# Editing an antibody Fv against a bacterial DUF2480 family protein

The starting design is an antibody Fv whose heavy chain (HC) and light chain (LC) sit across strands and adjoining loops of a bacterial DUF2480 family protein. All structures and binding changes are computed predictions, not measurements.

Target sequence: MNFTIIDINDMLDKGIFKEDAFIAQAEQIDWALYKDKKILIRGCLSSIIPPWAYMILTGKLAAIAQSIRFGNEHDHIIILRKKNS

Starting design: VH: DVQLQESGPSLVKPSQTLSLTCSVTGDFNEDFSLSWIRKFPGNRLEYMGYVDDDDDTSYNPSLKSRISITRDTSKNQYYLDLNSVTTEDTATYYCANLNGDYWGQGTLVTVSA VL: DIVLTQSPATLSVTPGNSVSLSCRASQSVGMELHWYQQKSHESPRLLIKYVSQRMSGIPSRFRGRGRGTRFRLSINSVETEDFGMYFCQQIGSSVLTFGGGTKLEIK

This is the structural model for those sequences.
Amino acid sequence: MNFTIIDINDMLDKGIFKEDAFIAQAEQIDWALYKDKKILIRGCLSSIIPPWAYMILTGKLAAIAQSIRFGNEHDHIIILRKKNS
Amino acid sequence: DVQLQESGPSLVKPSQTLSLTCSVTGDFNEDFSLSWIRKFPGNRLEYMGYVDDDDDTSYNPSLKSRISITRDTSKNQYYLDLNSVTTEDTATYYCANLNGDYWGQGTLVTVSA
Amino acid sequence: DIVLTQSPATLSVTPGNSVSLSCRASQSVGMELHWYQQKSHESPRLLIKYVSQRMSGIPSRFRGRGRGTRFRLSINSVETEDFGMYFCQQIGSSVLTFGGGTKLEIK
């Protein structure tokens, strides 16, 4: 697998999605490390994650990633691909 | 709708390379990824690997030294090469999209002296 | 590799009766488990993704449940078109594996 993975499960507070903790973690990530990377955002099947959480992650990555996909390594949808000018 | 069709030889000799083509037609986009799966006699299925729209590959480690999956976007064709085959590589070979929504009809390849 | 063990190997049923097929994983796959059907002389057909999510066009008589290492596929009121092979597949590890299959046949 050739993805740089951002797994929402790693952003839970002891297994629980907490809005303020998620937002704080997203602001602490060094997003520059994801520049030009092929990103897979893995979701959480066992907990309900608000759609805006995934939108925040995508928004942070949109200007810098090579591509963004959502799902599983073997079952995903492309969200965004960097345009070549 | 997407249609997938495998083609290639039905008989390959031991130690040779098994080469198959998957032709893709229909309404698919440039982000298409293609997998190869095989079914052995006795109904055991094995996932072999895939190639994506960036030409990145993922291979089953049991095959990693022998397998190559490639594509030609101008022809909408995807290729499987399996080197150094033995009789244990006798199987029905399928191509399928990554997500498993579309499958080819399958092609039986027999490896025999 | 994660080994998926399906039982029974063969299940004989009279149309109209209900059945349940078992898939057990050698280690947890969470909910990353799919079900396929393969009828004679046909290609595999994806029935259910992620334990319980039926694909478009799959009748509601097909239901999946489970989590972790134990999974089941139920078919309520089996119809004649349901006979064939059923395979579970895990996608929770880097090496995708399939179960050995359950043959559903007419009693």
């Amino acid at each position: 697998m050739n993805f740089t993975i951002i797994d929402i499960n790693d952003m839970l507070d002891k297994g629980i999605f907490k809005e303020d903790a998620f937002i704080a973690q997203a602001e602490q990530i060094d997003w520059a490390l994801y520049k030009d990377k092929k990103i897979l955002i893995r979701g959480c099947l066992s907990s309900i994650i608000p759609p805006w959480a995934y939108m925040i992650l995508t928004g942070k990555l949109a200007a810098i990633a090579q591509s963004i996909r959502f799902g599983n390594e073997h079952d995903h949808i492309i969200i965004l691909r960097k345009k070549n000018s | 709708d997407v249609q997938l069709q495998e083609s290639g030889p039905s008989l390959v000799k031991p130690s040779q390379t098994l080469s198959l083509t998957c032709s893709v037609t229909g309404d698919f986009n440039e982000d298409f990824s293609l997998s190869w799966i095989r079914k052995f006699p006795g109904n055991r299925l094995e996932y072999m690997g895939y190639v994506d729209d960036d030409d990145d590959t993922s291979y089953n480690p049991s095959l990693k030294s022998r397998i190559s999956i490639t594509r030609d976007t101008s022809k909408n064709q995807y290729y499987l090469d399996l080197n150094s085959v033995t009789t244990e590589d006798t199987a029905t070979y399928y191509c399928a999209n990554l997500n498993g929504d579309y499958w080819g009809q399958g092609t039986l390849v027999t490896v025999s002296a | 590799d994660i080994v998926l063990t399906q039982s029974p190997a063969t299940l004989s049923v009279t149309p109209g009766n209900s059945v349940s097929l078992s898939c057990r994983a050698s280690q947890s796959v969470g909910m990353e488990l799919h079900w396929y059907q393969q009828k004679s002389h046909e290609s595999p057909r994806l029935l259910i993704k992620y334990v319980s999510q039926r694909m478009s066009g799959i009748p509601s008589r097909f239901r999946g449940r489970g989590r972790g290492t134990r999974f089941r596929l139920s078919i309520n009121s089996v119809e004649t078109e349901d006979f064939g092979m059923y395979f579970c597949q895990q996608i929770g590890s880097s090496v995708l594996t399939f179960g050995g299959g359950t043959k559903l046949e007419i009693k």

Numbering runs sequentially along each chain, not by an antibody scheme. Binder residues carry HC or LC; unprefixed residues belong to the target.

Acidic HC D31, HC D52, HC D53, HC D54 and HC D56 face a basic patch formed by K38, R69 and R81. The target's N72–H76 loop is held by HC Y50, HC L98, HC N99, LC K49, LC Y50, LC I91 and LC L96. Alongside, LC E32 pairs with R42 and LC M31 rests on L45. This design is the initial lead.

## 1. HC D56N + HC S58E + LC S94H

Relative to the current lead, this candidate's predicted affinity is essentially unchanged. HC N56 gives up the salt bridge to K38, HC E58 gains a hydrogen bond to the M1 backbone, and LC H94 only grazes H74, as serine did. Gains and losses may offset each other, and the edits are not kept.

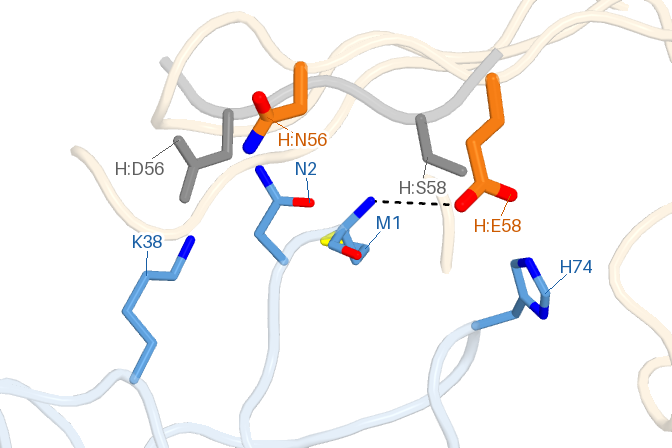
HC D56N + HC S58E near M1, N2, K38 and H74, with old side chains gray, new ones orange and target residues blue. Throughout, dashed lines are the polar contacts of just the one model drawn; the discussion ignores those that don't recur across predictions.

## 2. HC D31I + LC Y50F + LC S93H

This candidate is predicted to perform worse than the current lead. HC I31 loses the aspartate's salt bridge to R81 and its contact with I78. LC F50 still lies against L45 and D75 but lacks the hydroxyl that bonded to D75, which now bonds to LC H34. LC H93 stays peripheral. The lost polar contacts plausibly explain the decline.

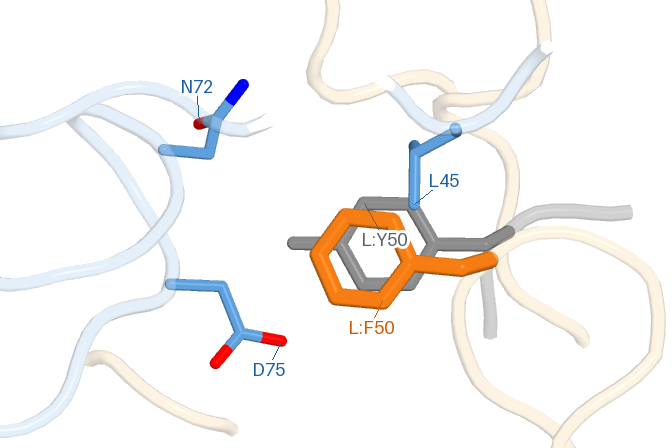
LC Y50F with L45, N72 and D75.

## 3. LC I91R + LC L96D

These edits are a large setback for modelled binding. In the current lead, LC I91 contacts N72 and LC L96 contacts H74. The candidate cannot be placed reliably on the target, perhaps because charges are costly to bury where those nonpolar side chains sat.

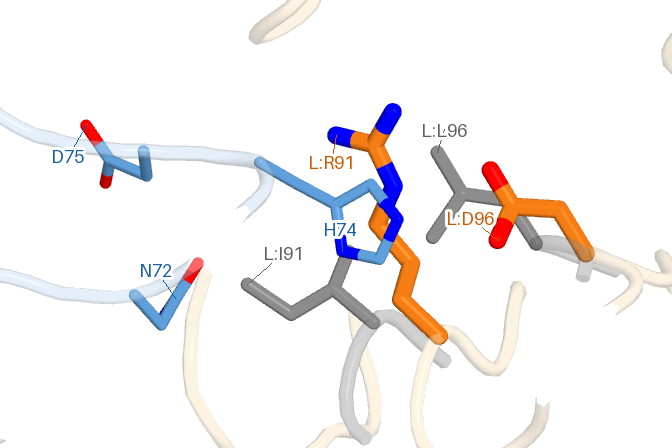
LC I91R + LC L96D with N72, H74 and D75.

## 4. HC D53E + HC L98N + LC M31R

The predicted effect is favorable, and this candidate becomes the current lead. The longer HC E53 keeps the R69 salt bridge and trades the one to R81 for packing against I78 and R81, plus a backbone hydrogen bond to R81. HC N98 largely withdraws from H74 and H76, while LC R31 stays on L45. Elsewhere, HC E30 pairs with K83 and the LC S94 backbone bonds to H74. Glutamate's reach may help, although no edit is isolated.

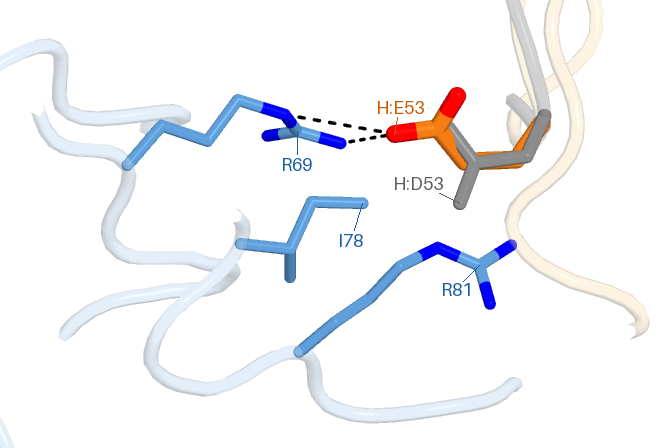
HC D53E with R69, I78 and R81.

## 5. HC D31K + HC D54Y + LC I91T

With these edits, binding is expected to be much poorer. No dependable pose emerges, so the new contacts are unknown. HC D31 paired with R81, and HC D54 with K38, R69 and R81; reversing one charge and removing the other probably undermines that match. LC I91T also alters a residue holding N72.

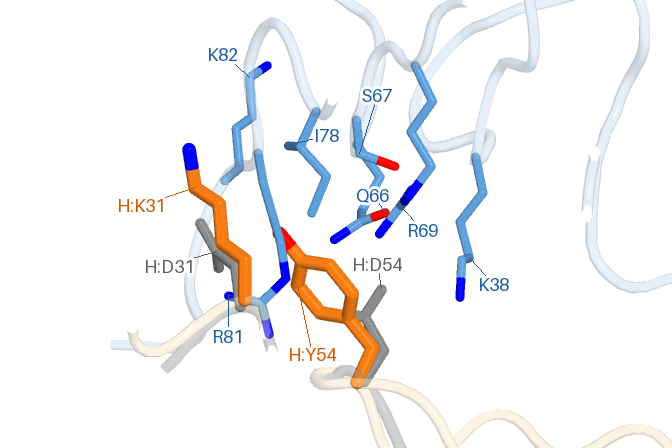
HC D54Y + HC D31K, laid onto the earlier design's pose, near K38, R69, I78 and R81.

## 6. HC D54Y + LC R31N

Predicted binding drops sharply. HC Y54 lies against K38, Q66, S67 and R81 but cannot replace the aspartate's salt bridges, and neighboring HC E53 loses I78 and its backbone bond to R81. The shorter LC N31 scarcely reaches L45. Aromatic packing seems a poor substitute for charge here, though the LC edit may share the cost.

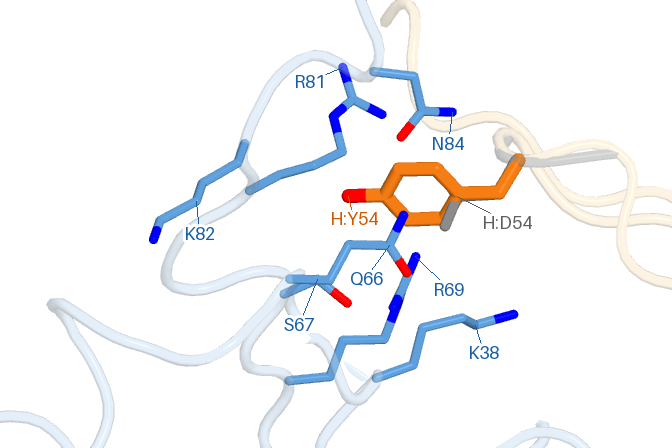
HC D54Y with K38, Q66, S67, R69 and R81.

## 7. LC E32Q + LC Y50D

Computed affinity is greatly lowered relative to the current lead, and the binding mode is uncertain. LC E32Q removes the charge that paired with R42. LC Y50D replaces a tyrosine hydrogen-bonded to D75 with a carboxylate that may repel it.

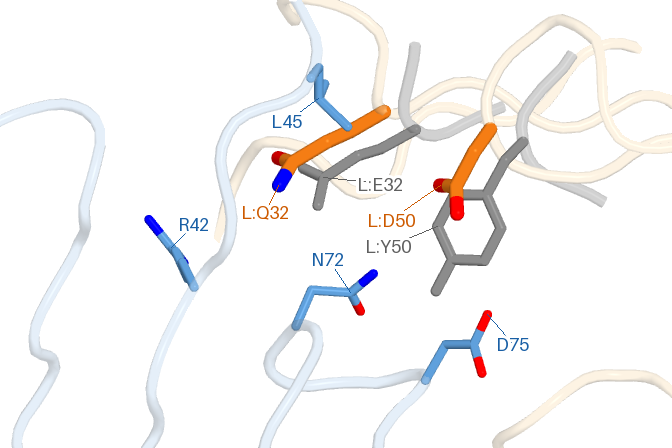
LC E32Q + LC Y50D with R42, L45, N72 and D75.

## 8. HC S58D + HC N98Y

In the model, this candidate performs far worse than the current lead. HC Y98 gains packing against H74 and H76, while HC D58 remains marginal. However, HC Y50 loses H74, LC R31 loses L45, and LC I91 loses its backbone bond to N72. Either the bulky ring or the added charge may shift the interface.

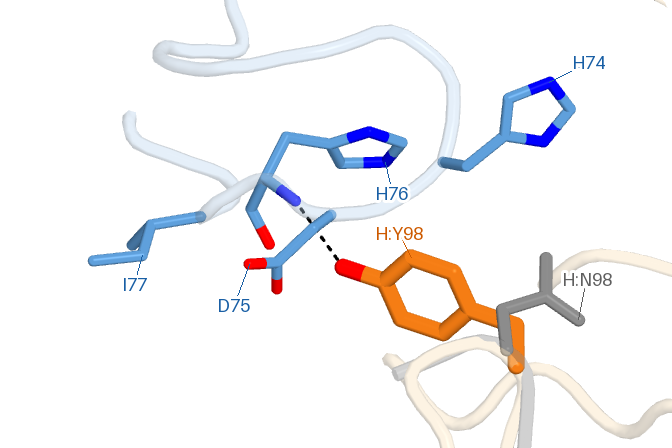
HC N98Y with H74, D75, H76 and I77.

## 9. HC E30Q + HC D31I + HC D54E

Together, these edits are a severe setback for predicted binding. They remove the charges pairing HC E30 with K83 and HC D31 with R81, and lengthen HC D54 within the basic patch. Weaker electrostatic attraction is a reasonable explanation, but there is no trustworthy pose to confirm it.

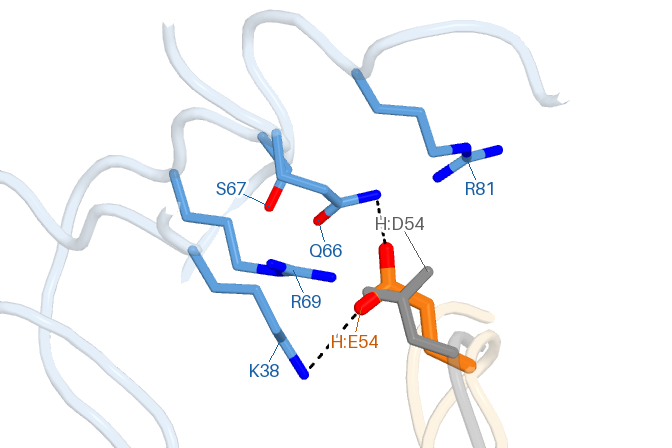
HC D54E with K38, R69 and R81.

## 10. HC D52N + HC D101A

The computed effect is favorable, and both edits enter the current lead. HC N52 loses the K38 salt bridge and only brushes F3, while HC D54 gains packing against K38. HC position 101 has no stable target contact before or after. Thinning a crowded acidic cluster may help, but the contacts do not clearly explain the gain.

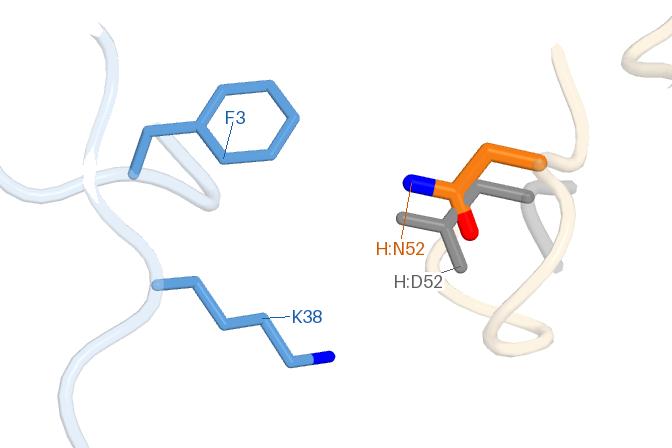
HC D52N with F3 and K38.

## 11. HC E53Y + LC L96Q

If these edits are made, binding is expected to be far poorer. HC Y53 hydrogen-bonds to R69 and H76 but forfeits the R69 salt bridge and the backbone bond to R81. LC Q96 adds a hydrogen bond to H74, while HC Y47 loses its packing there. The new bonds apparently fail to repay the lost charge or nonpolar contact.

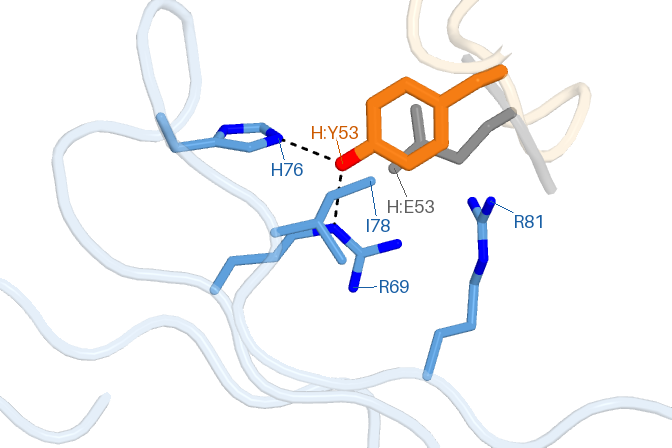
HC E53Y with R69, H76, I78 and R81.

## 12. HC N98L + HC G100L + LC E32Y

Modelled binding stays about level, and the current lead stands. Neither leucine engages the target appreciably. LC Y32 exchanges the R42 salt bridge and N72 hydrogen bond for contact with L45, and HC N99 bonds to the H76 backbone. The R42 pairing therefore appears replaceable.

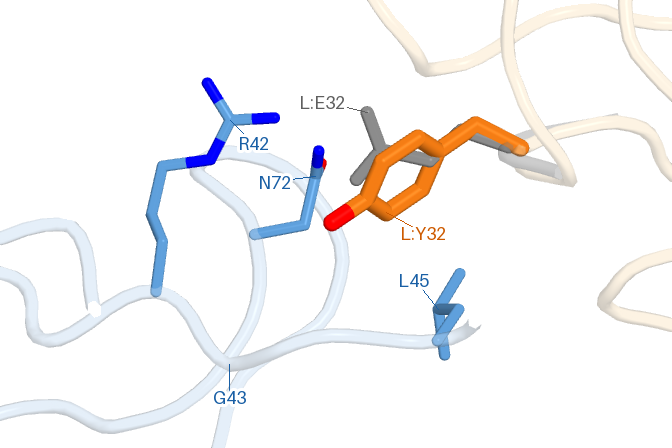
LC E32Y with R42, G43, L45 and N72.

## 13. HC T57S + LC I91T

Predicted affinity falls far below that of the current lead. HC S57 preserves the backbone bond to N2. LC T91 still contacts N72 and now reaches R42 and H74, but LC Y50 switches its hydrogen bond from D75 to N72, and HC E53 loses its backbone bond to R81. The smaller, polar threonine may favor a less suitable arrangement despite its added contacts.

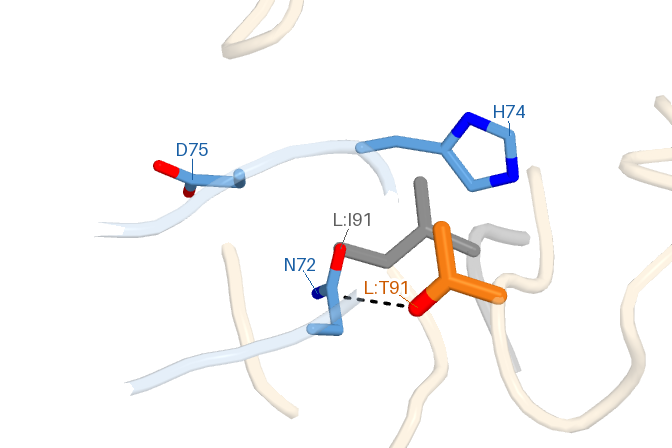
LC I91T with N72, H74 and D75.

## 14. LC R31M + LC L96V

This candidate is predicted to perform on par with the current lead, which is retained. LC M31 rests on L45 as arginine did, LC V96 maintains contact with H74, and LC I91 now meets H74 too. Both edited sites seem to accept other side chains offering aliphatic surface.

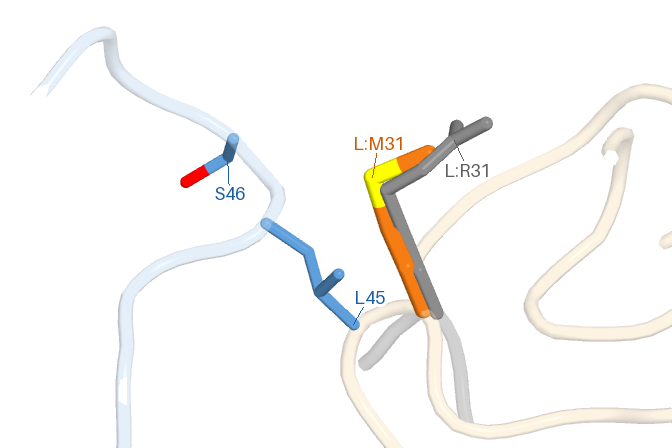
LC R31M with L45 and S46.

## 15. HC Y50N + HC N52L + LC L96K

These edits are a major setback for computed binding. HC N50 loses the tyrosine's hydrogen bonds to N2 and E73 and its packing against E73 and H74. HC L52 picks up M1, and LC K96 brings a charge against H74, which HC Y47 no longer contacts. Disrupted packing around H74 is a likely cause.

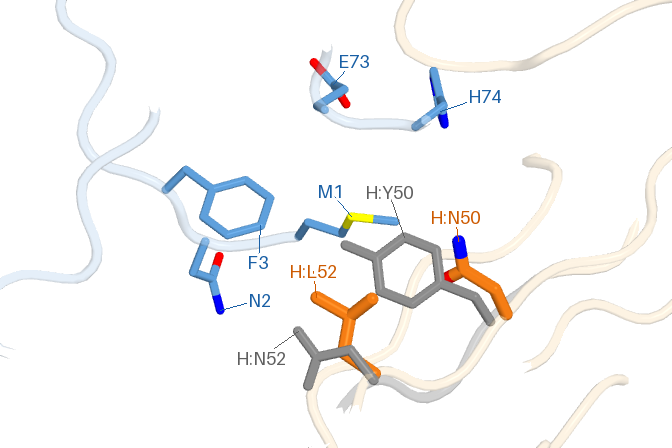
HC Y50N + HC N52L with M1, N2, F3, E73 and H74.

## 16. HC N52K + LC L96Y

The predicted effect is strongly unfavorable, and the candidate has no well-defined placement. HC K52 puts a positive charge where aspartate once paired with K38, inviting repulsion. LC Y96 may be too large for the space beside H74 that accommodates leucine or valine.

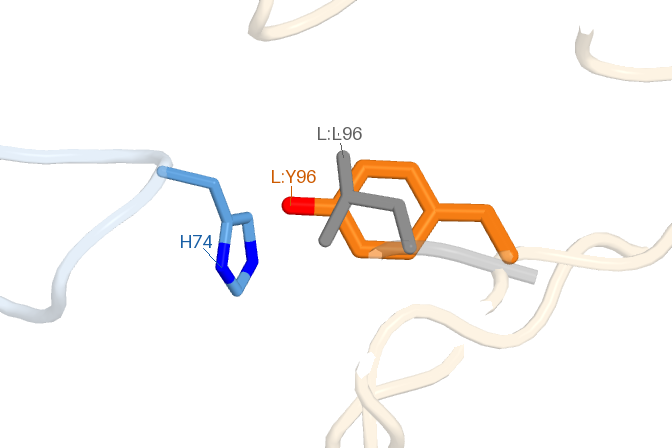
LC L96Y with H74.

## 17. HC D56E + HC S58D

With this pair, binding is expected to be much poorer. HC E56 keeps the K38 salt bridge but leaves N2. HC D58 places a negative charge near E73, and HC Y50 loses its bond to N2 and its packing against E73. Repulsion may contribute, although glutamate at HC position 58 is tolerated in candidate 1, where it reaches M1.

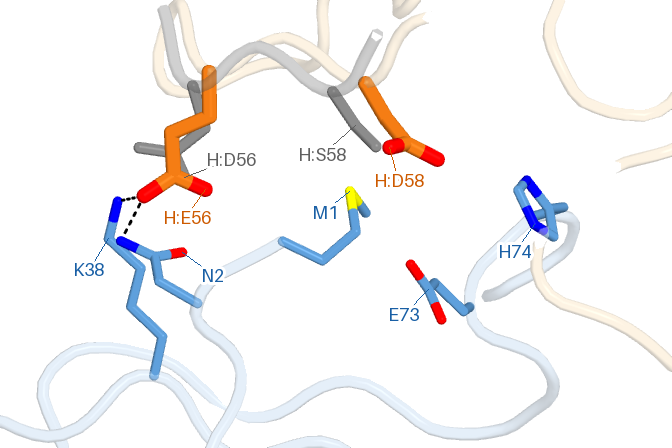
HC D56E + HC S58D with N2, K38, E73 and H74.

## The final design and what the predictions favor

The best design is candidate 10, carrying HC D52N + HC D53E + HC L98N + HC D101A + LC M31R. It is predicted to bind far better than the start, with moderate confidence in its modelled interface.

Final design: VH: DVQLQESGPSLVKPSQTLSLTCSVTGDFNEDFSLSWIRKFPGNRLEYMGYVNEDDDTSYNPSLKSRISITRDTSKNQYYLDLNSVTTEDTATYYCANNNGAYWGQGTLVTVSA VL: DIVLTQSPATLSVTPGNSVSLSCRASQSVGRELHWYQQKSHESPRLLIKYVSQRMSGIPSRFRGRGRGTRFRLSINSVETEDFGMYFCQQIGSSVLTFGGGTKLEIK

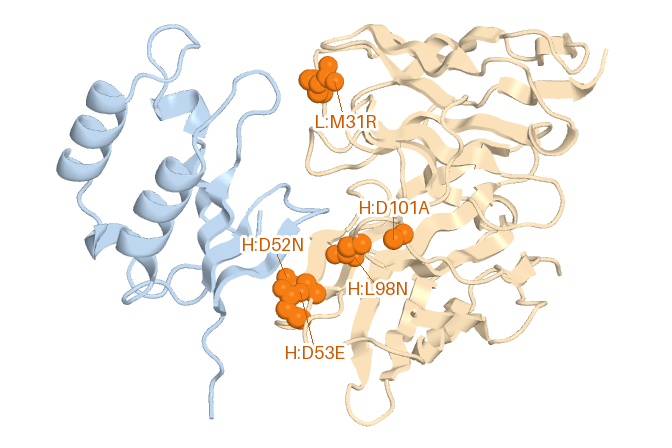
The final complex, with the target pale blue, the binder pale orange and side chains that differ from the start as orange spheres.

The predictions favor carboxylates facing K38, R69, R81 and K83, particularly HC E53 and HC D54, supported by HC E30 and HC D31. Placement seems to matter more than total charge, since asparagine is acceptable at HC positions 52 and 56.

Around N72–D75, they favor tyrosines at HC position 50 and LC position 50 for combined packing and hydrogen bonding, isoleucine at LC position 91, and leucine or valine at LC position 96. Against L45, a long side chain such as methionine or arginine suits LC position 31.

They disfavor aromatic or basic replacements in the acidic cluster, aspartate at HC position 58 near E73, and polar, charged or bulky residues at LC positions 91 and 96. Because every candidate combines edits, these single-position preferences remain inferences.